# A nanobody against a hemerythrin-like fungal protein

A tryptophan on one of the target's helices is the most distinctive residue of this site, which spans several helices and nearby loops. The target is a hemerythrin-like domain-containing protein from Agaricomycetes, and the binder is a nanobody. All structures and outcomes here come from computational prediction, and none is measured.

Target sequence: MSTLTDKIKEDHQEMYEYYDNYAKAKGNVDEQARWSRQLTWEVARHAVGEEIVVYPLMEKYMGDLGLKLANEDREQHQDVKQWLYELESIKPGTAEHEMQLKKIMDHLHDHNDSEEVNDLPRLEPHLGTQGSKDAAASFSRTKKFVPTRAHPSAPNKPPYETLAGFLALPVDRLKDLFSAFPTEEMKAKATSS

Starting nanobody: QVQLQESGGGLVQAGDSLRLSCAASGRNFSIFIAGWFRQAPGKEREFVAASFWLTFYADSVKGRFTISRNNAKNTVYLQMNSLKPEDTAVYYCVALVVLYSDNPFDISFSTYWGQGTQVTVSS

Predicted complex (target, then binder):
Amino acid sequence: MSTLTDKIKEDHQEMYEYYDNYAKAKGNVDEQARWSRQLTWEVARHAVGEEIVVYPLMEKYMGDLGLKLANEDREQHQDVKQWLYELESIKPGTAEHEMQLKKIMDHLHDHNDSEEVNDLPRLEPHLGTQGSKDAAASFSRTKKFVPTRAHPSAPNKPPYETLAGFLALPVDRLKDLFSAFPTEEMKAKATSS
Amino acid sequence: QVQLQESGGGLVQAGDSLRLSCAASGRNFSIFIAGWFRQAPGKEREFVAASFWLTFYADSVKGRFTISRNNAKNTVYLQMNSLKPEDTAVYYCVALVVLYSDNPFDISFSTYWGQGTQVTVSS
Repeated sequence: MSTLTDKIKEDHQEMYEYYDNYAKAKGNVDEQARWSRQLTWEVARHAVGEEIVVYPLMEKYMGDLGLKLANEDREQHQDVKQWLYELESIKPGTAEHEMQLKKIMDHLHDHNDSEEVNDLPRLEPHLGTQGSKDAAASFSRTKKFVPTRAHPSAPNKPPYETLAGFLALPVDRLKDLFSAFPTEEMKAKATSS
Repeated sequence: QVQLQESGGGLVQAGDSLRLSCAASGRNFSIFIAGWFRQAPGKEREFVAASFWLTFYADSVKGRFTISRNNAKNTVYLQMNSLKPEDTAVYYCVALVVLYSDNPFDISFSTYWGQGTQVTVSS
């Protein structure tokens, strides 16, 4: 059973892998666009899970230091959120798009490293072994309520029904809001050497 | 228990701006996903905008409307610019909230709707 720190580190590594796939796809606008969307979505799902589950635990168990660290992390999330918003108006395949995404990823690397080195090691003793596993389960469950990437065996079929159910949206409207994600063939190509 | 209360509606002229607010009140909750829907007379309720970590807009309002949140105040906003007569509707706030219990690992999700606020745009 994975600890909270294990789950967070796994998500951080997935972000780095999606960015590497984006960089490897240089010269292929469609693939870069799809990897950029997958990365954006994974960052958003991860950030929400931290804001709902992790940062409140830091505040609860780590006193004034926990509140300070949680607020610093939230501010760093706001920077990323703003830059991802700006990225929507930049055309994939351009140098401008590549520069903006690199800025986002450099910031995320620093943010993620700080969480892994400073925040989580201080939180884990307060949780204990079972508490850390329970927090990891909560984190994973919270992410289930956020739309995931396309199903691995059925590319470009996001779980629109889950989000539509929470927001009372027609599923067709959700399909209009989401772009295509990397296909399973693209993912398989990216992971083989 | 969570309650949502909209405010900021009214009668305006085409081209004007309005800012709608939706205040959430209750104990031990946080807003997970927030959104706005609208319903014009004789029409089905339609999606306008949603905010979870990212923002989403209906095509008919994109570029004119902006959803935002102040989490410290548990308040969701809809800034409506360049209003058109076809924006006339009752606007409803909706939120999917996280409810925390005494057990910090036992969280639940519930959807709440506001009562709506009328926006009327005259030509």

Numbering is sequential along each chain and follows no antibody scheme. Mutations are always in the binder, and target residues are marked as such. Each step modifies the running best, initially the starting nanobody.

## Step 1: S30D, F56I, L96R

S30D, F56I and L96R are predicted to render the binder far less sticky. In the running best, S30 in CDR1 grazes target I52, F56 in CDR2 rests on target W41, L177 and F178, and L96 in CDR3 meets target F166. The variant has no reliable pose. Arginine may suit that greasy contact poorly, but its effect is not isolated.

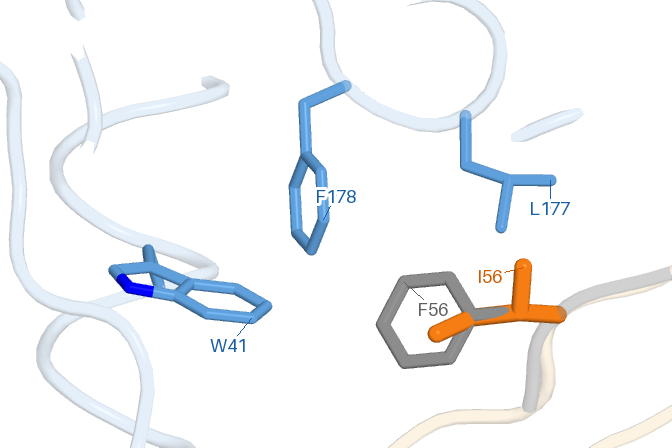
F56I, laid onto the earlier pose, near target W41, L177 and F178, with the old side chain gray, the new one orange and target residues blue. The close-ups each come from a single predicted structure, whose polar contacts are dashed; the text follows the consensus of the predictions, so the two can differ.

## Step 2: F32V, F52L, Y100H

With F32V, F52L and Y100H, the modelled grip is worse. F32 in CDR1 covers target V48, I52, T142, F145 and V146, while F52 in CDR2 lies against target W41, A44 and V146. Y100 in CDR3 hydrogen-bonds to the backbone of target I52. All three side chains shrink, possibly underfilling the interface, and the placement becomes uncertain.

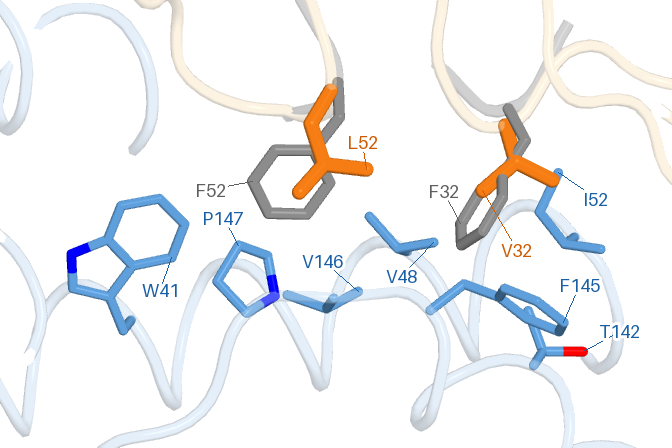
F32V and F52L among target W41, V48, I52 and F145.

## Step 3: D59N, I107F, F109Q

Against the running best, D59N, I107F and F109Q are predicted to leave a much poorer binder. D59 in CDR2 only brushes target R173. In CDR3, the backbone of I107 bonds to target R141, and F109 leans on target T142 and F145. With no dependable new pose, the contacts cannot identify the cause.

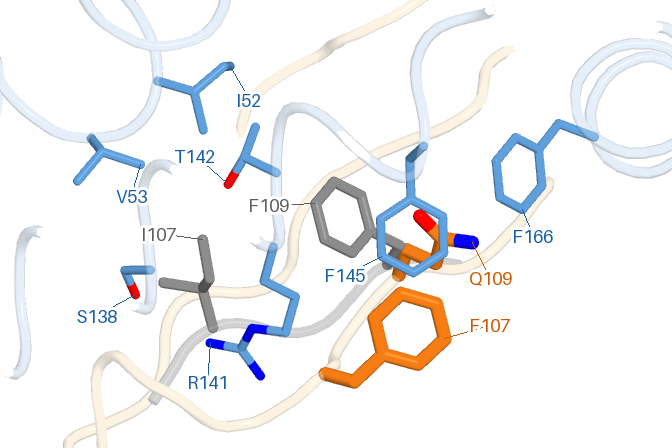
I107F and F109Q, laid onto the earlier pose, near target R141, T142 and F145.

## Step 4: A58K, F105L, I107S

Once A58K, F105L and I107S are in the sequence, expected affinity is far lower. A58 in CDR2 has no lasting contact, whereas F105 in CDR3 sits among target L57, L127, G131, D134 and A135. Although serine could keep the backbone bond at 107, losing isoleucine's bulk might loosen the loop. No trustworthy pose emerges to confirm this.

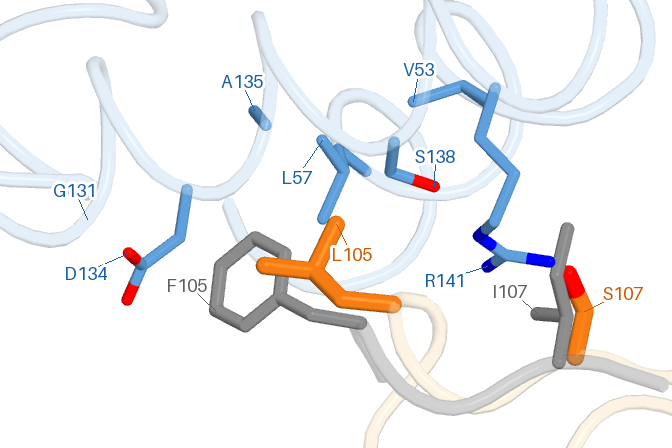
F105L and I107S near target L57, A135 and R141.

## Step 5: F32S, Y57I, Y100H

Once F32S, Y57I and Y100H are introduced, the computed interaction weakens, and the pose is unresolved. Y57 in CDR2 has only a glancing contact with target L177. Serine offers little to the largely nonpolar patch under F32, and histidine may be too short for Y100's hydrogen bond.

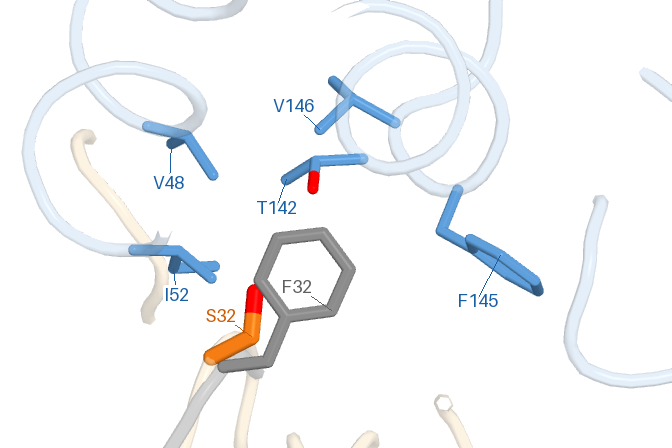
F32S beside target V48, I52, T142, F145 and V146.

## Step 6: F56L, P104K, I107Q

F56L, P104K and I107Q make the binder less sticky in the model, with no settled placement. P104 in CDR3 lies against target K60, so lysine could bring like charges together. The ring at 56 and the branched side chain at 107 go too, leaving the cause open.

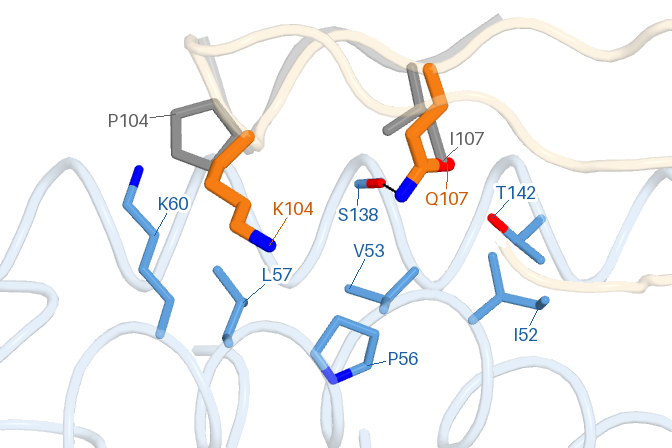
I107Q and P104K near target V53, K60 and S138.

## Step 7: Y100H, F105W

With Y100H and F105W, the binder is predicted to grip far worse and cannot be placed reliably. Histidine again puts the bond to target I52 at risk. Tryptophan may also be too large for the space by target L127 and G131.

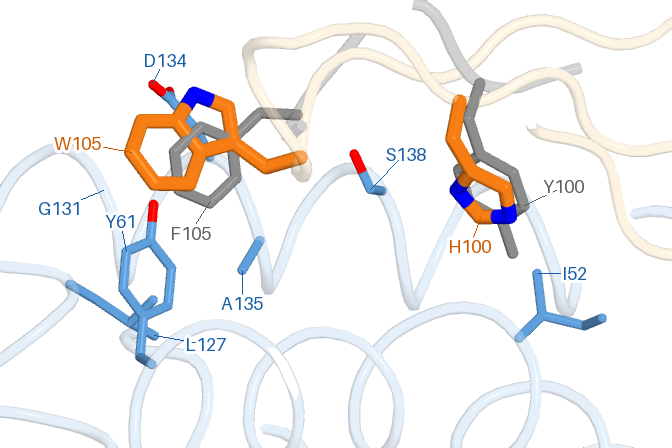
F105W and Y100H near target I52, L127 and G131.

## Step 8: F32W, F52Y, Y57H

F32W, F52Y and Y57H leave a much poorer binder by prediction. Positions 32 and 52 both touch target V146, so enlarging them together could crowd that patch, and tyrosine adds a hydroxyl to nonpolar surroundings. Without a firm pose, both explanations remain inferences.

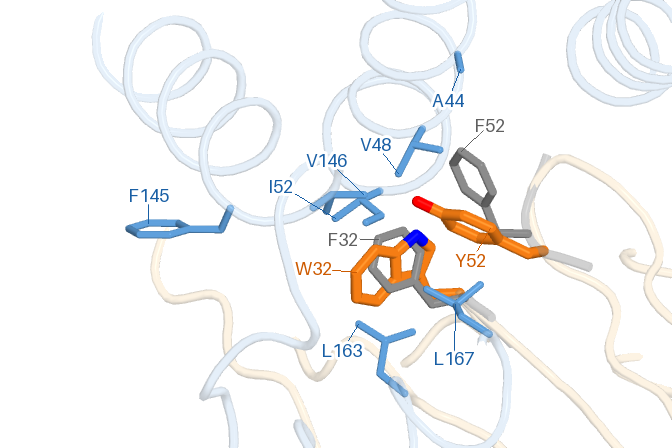
F32W and F52Y near target A44, V48, F145 and V146.

## Step 9: I33T, L54Y, F105Y

With I33T, L54Y and F105Y in the sequence, predicted affinity falls sharply, and no convincing pose remains. I33 in CDR1 meets target L167, and L54 in CDR2 meets target W41 and A44. Each mutation adds a hydroxyl at a mostly hydrophobic contact, where it may lack a partner.

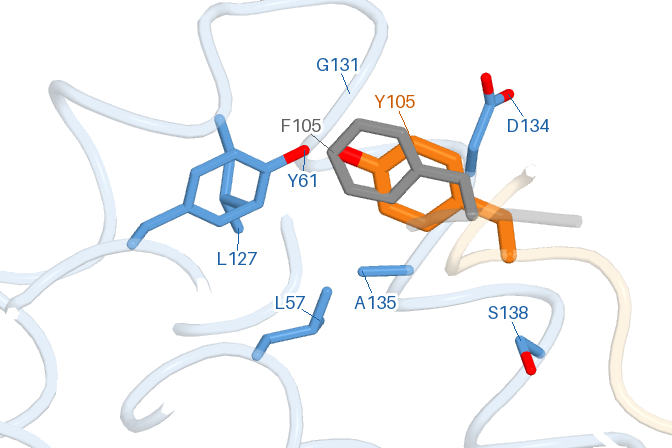
F105Y among target L57, Y61, L127 and G131.

## Step 10: F32L, P104N, F109Q

Once F32L, P104N and F109Q are introduced, the modelled interaction strengthens, and this variant becomes the running best. The pose shifts. L32 keeps target V48, T142 and F145 but releases target I52 and V146, while N104 still rests on target K60. Q109 trades the ring's packing for a hydrogen bond to the backbone of target R141.

Binder I33 and F52 now reach target F145, and F52 also gains target R45 while losing target V146. Smaller side chains at 32 and 109 may let the binder reseat around the target's ring. F109Q also appears in step 3, so its presence alone does not decide the outcome.

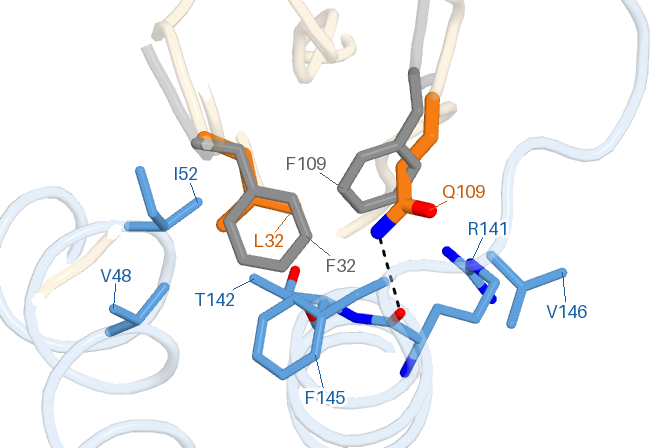
F32L and F109Q near target V48, R141, T142 and F145.

## Step 11: F56I, F105I

F56I and F105I are predicted to render the binder stickier, and both carry forward. F56, which touches target L163 in the shifted pose, gives way to an isoleucine with no persistent contact, and binder L96 picks up that target leucine.

I105 leaves target L57 and Y61 but nestles against target L127, G131, D134 and A135. It keeps a backbone bond to target S138, though it loses one to target A135 and binder I107 loses its own to target S138. A compact hydrophobe may suit this helix surface, but the contacts do not clearly explain the gain.

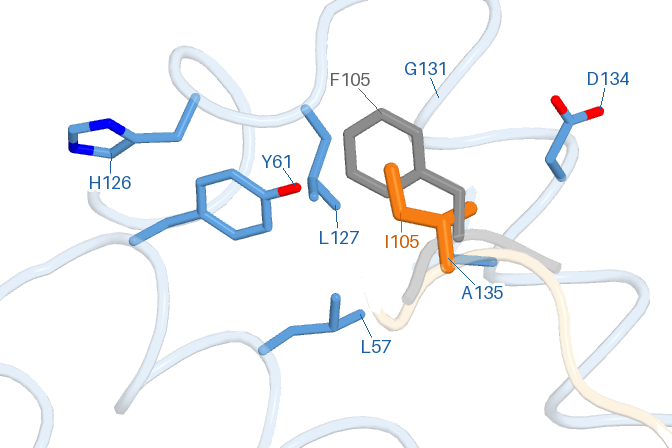
F105I near target L127, G131, D134 and A135.

## Step 12: L54M, L96Y

With L54M and L96Y, the computed grip is far worse. M54 only skims target A44, which leucine packs against. Y96 keeps leucine's partners, target F145 and L163, but binder I33 and F52 lose target F145, and L32 loses target T142. The larger ring may be wedging its neighbours away.

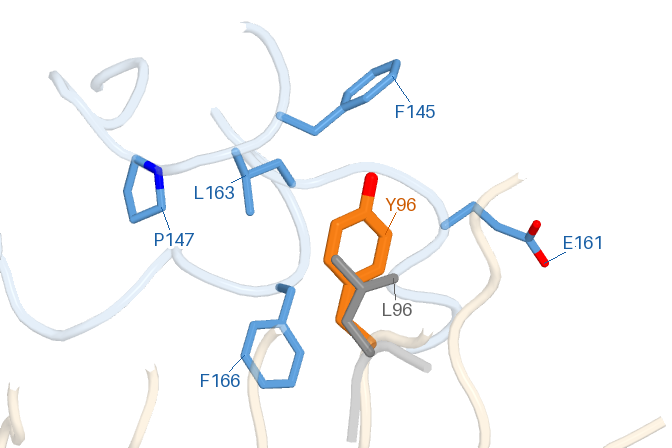
L96Y near target F145, P147 and L163.

## Step 13: F52V, Y100F, D106S

Against the running best, F52V, Y100F and D106S are expected to leave a far poorer binder, with an uncertain pose. Valine is unlikely to span target W41, A44 and F145 as F52 does, and phenylalanine lacks the hydroxyl for bonding to target I52. D106 in CDR3 has only a faint contact with target S138 to lose.

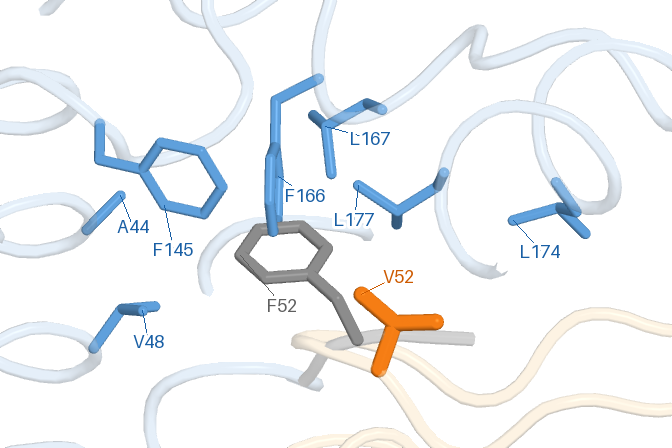
F52V near target A44, V48 and F145.

## Step 14: T55R, S110A, T111E

Once T55R, S110A and T111E are in the sequence, predicted affinity is higher, and the running best takes all three. Position 55 in CDR2 stays out of regular contact, and A110 in CDR3 only begins to brush target R149.

Where T111 merely grazes target S153, E111 lies along target T162 and L163 and hydrogen-bonds to the backbone of target L163 and A164. A carboxylate is a good acceptor for backbone NH groups, making this the likeliest contributor, though it is not tested alone. Binder L54 also gains target T40 and W41, and framework F37 switches from target F166 to L163.

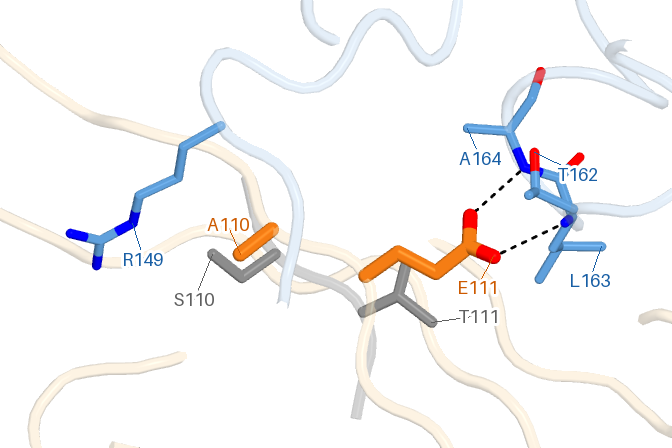
T111E and S110A near target R149, T162, L163 and A164.

## Step 15: R27V, L99F, S108D

Once R27V, L99F and S108D are introduced, the predicted interaction weakens greatly, and the pose loses definition. R27 in CDR1 and L99 in CDR3 have no stable contacts, and S108 only skirts target T148 and R149. These contacts do not explain the loss, which might arise within the binder's own loops.

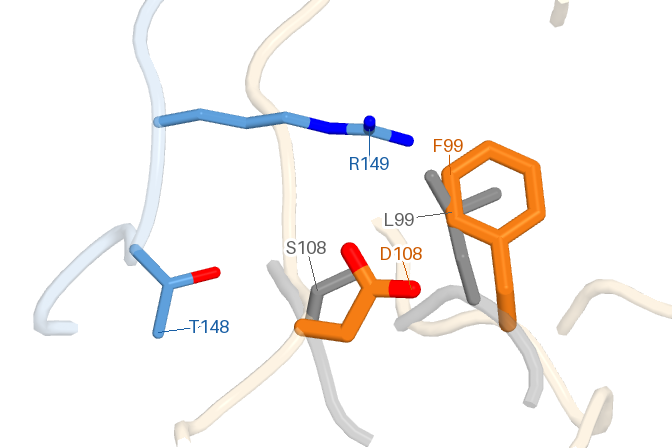
S108D and L99F, laid onto the earlier pose, near target T148 and R149.

## Step 16: N103G, I107T

N103G and I107T render the binder far less sticky in the model, without a credible pose. The backbone of N103 bonds to target Y61, and I107 rests on target S138. Glycine adds flexibility and threonine removes hydrophobic bulk, so either could unsettle CDR3.

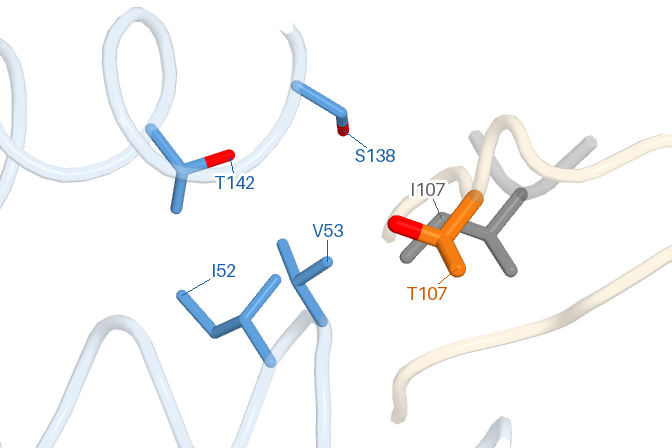
I107T near target I52, V53, S138 and T142.

## Step 17: N103Y, N104I, Q109D

With N103Y, N104I and Q109D, the expected grip is much worse, and the placement is unreliable. The asparagines lie by target Y61 and K60. Q109 by now bonds to the backbone of target R141 and V146, touches target P147, and pairs its own backbone with target T148 and R149. Aspartate is shorter and its side chain cannot donate hydrogen bonds, which could break this network.

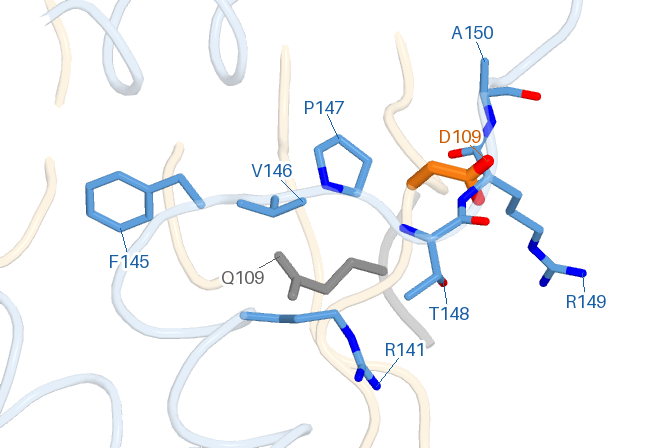
Q109D, laid onto the earlier pose, near target R141 and V146 to R149.

## Step 18: Y100R, Q109F, E111T

Against the running best, Y100R, Q109F and E111T are predicted to leave a poorer binder. R100 preserves tyrosine's bond to target I52 and its contact with target P56. F109 replaces the hydrogen-bond network with packing on target R141, T142 and F145, while T111 holds none of glutamate's contacts.

The pose shifts, taking binder I33 and F52 off target F145. Reverting 109 and 111 probably explains the decline, though their shares cannot be separated.

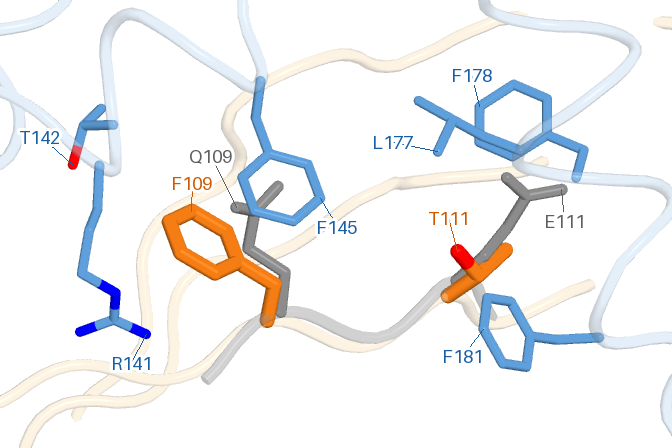
Q109F and E111T, with the old binder laid onto the new pose, and target R141, T142 and F145 drawn.

## What this target wants

The best design overall comes from step 14 and carries F32L, T55R, F56I, P104N, F105I, F109Q, S110A and T111E. It is predicted to bind far better than the start, with a confidently modelled interface.

Final nanobody: QVQLQESGGGLVQAGDSLRLSCAASGRNFSILIAGWFRQAPGKEREFVAASFWLRIYADSVKGRFTISRNNAKNTVYLQMNSLKPEDTAVYYCVALVVLYSDNNIDISQAEYWGQGTQVTVSS

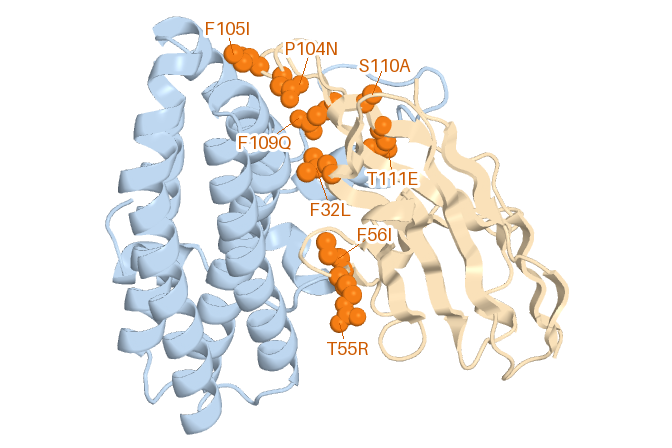
The whole final complex, with the target pale blue, the binder pale orange and side chains that differ from the start as orange spheres.

The predictions favor a hydrophobic centre, with binder L32, I33, F52 and L96 gathered around target F145. F52 and L54 cover target W41 and A44, and I56 reaches target L177 and F178 in the final model. Binder W53, never mutated, lies between helices and hydrogen-bonds to target E51.

In CDR3, they favor isoleucine at 105 and 107, together with polar side chains long enough to reach the target's backbone. That means a donor such as tyrosine at 100, glutamine at 109 and glutamate at 111.

They disfavor larger rings at 32, 96 and 105, very small side chains at 32, and aspartate or phenylalanine in place of Q109. Every variant replacing F52, Y100 or I107 also fares worse. Since mutations always come in groups, these are patterns rather than isolated effects. Two like-charge pairs remain unresolved: binder E44 near target E161, and binder D106 near target D134.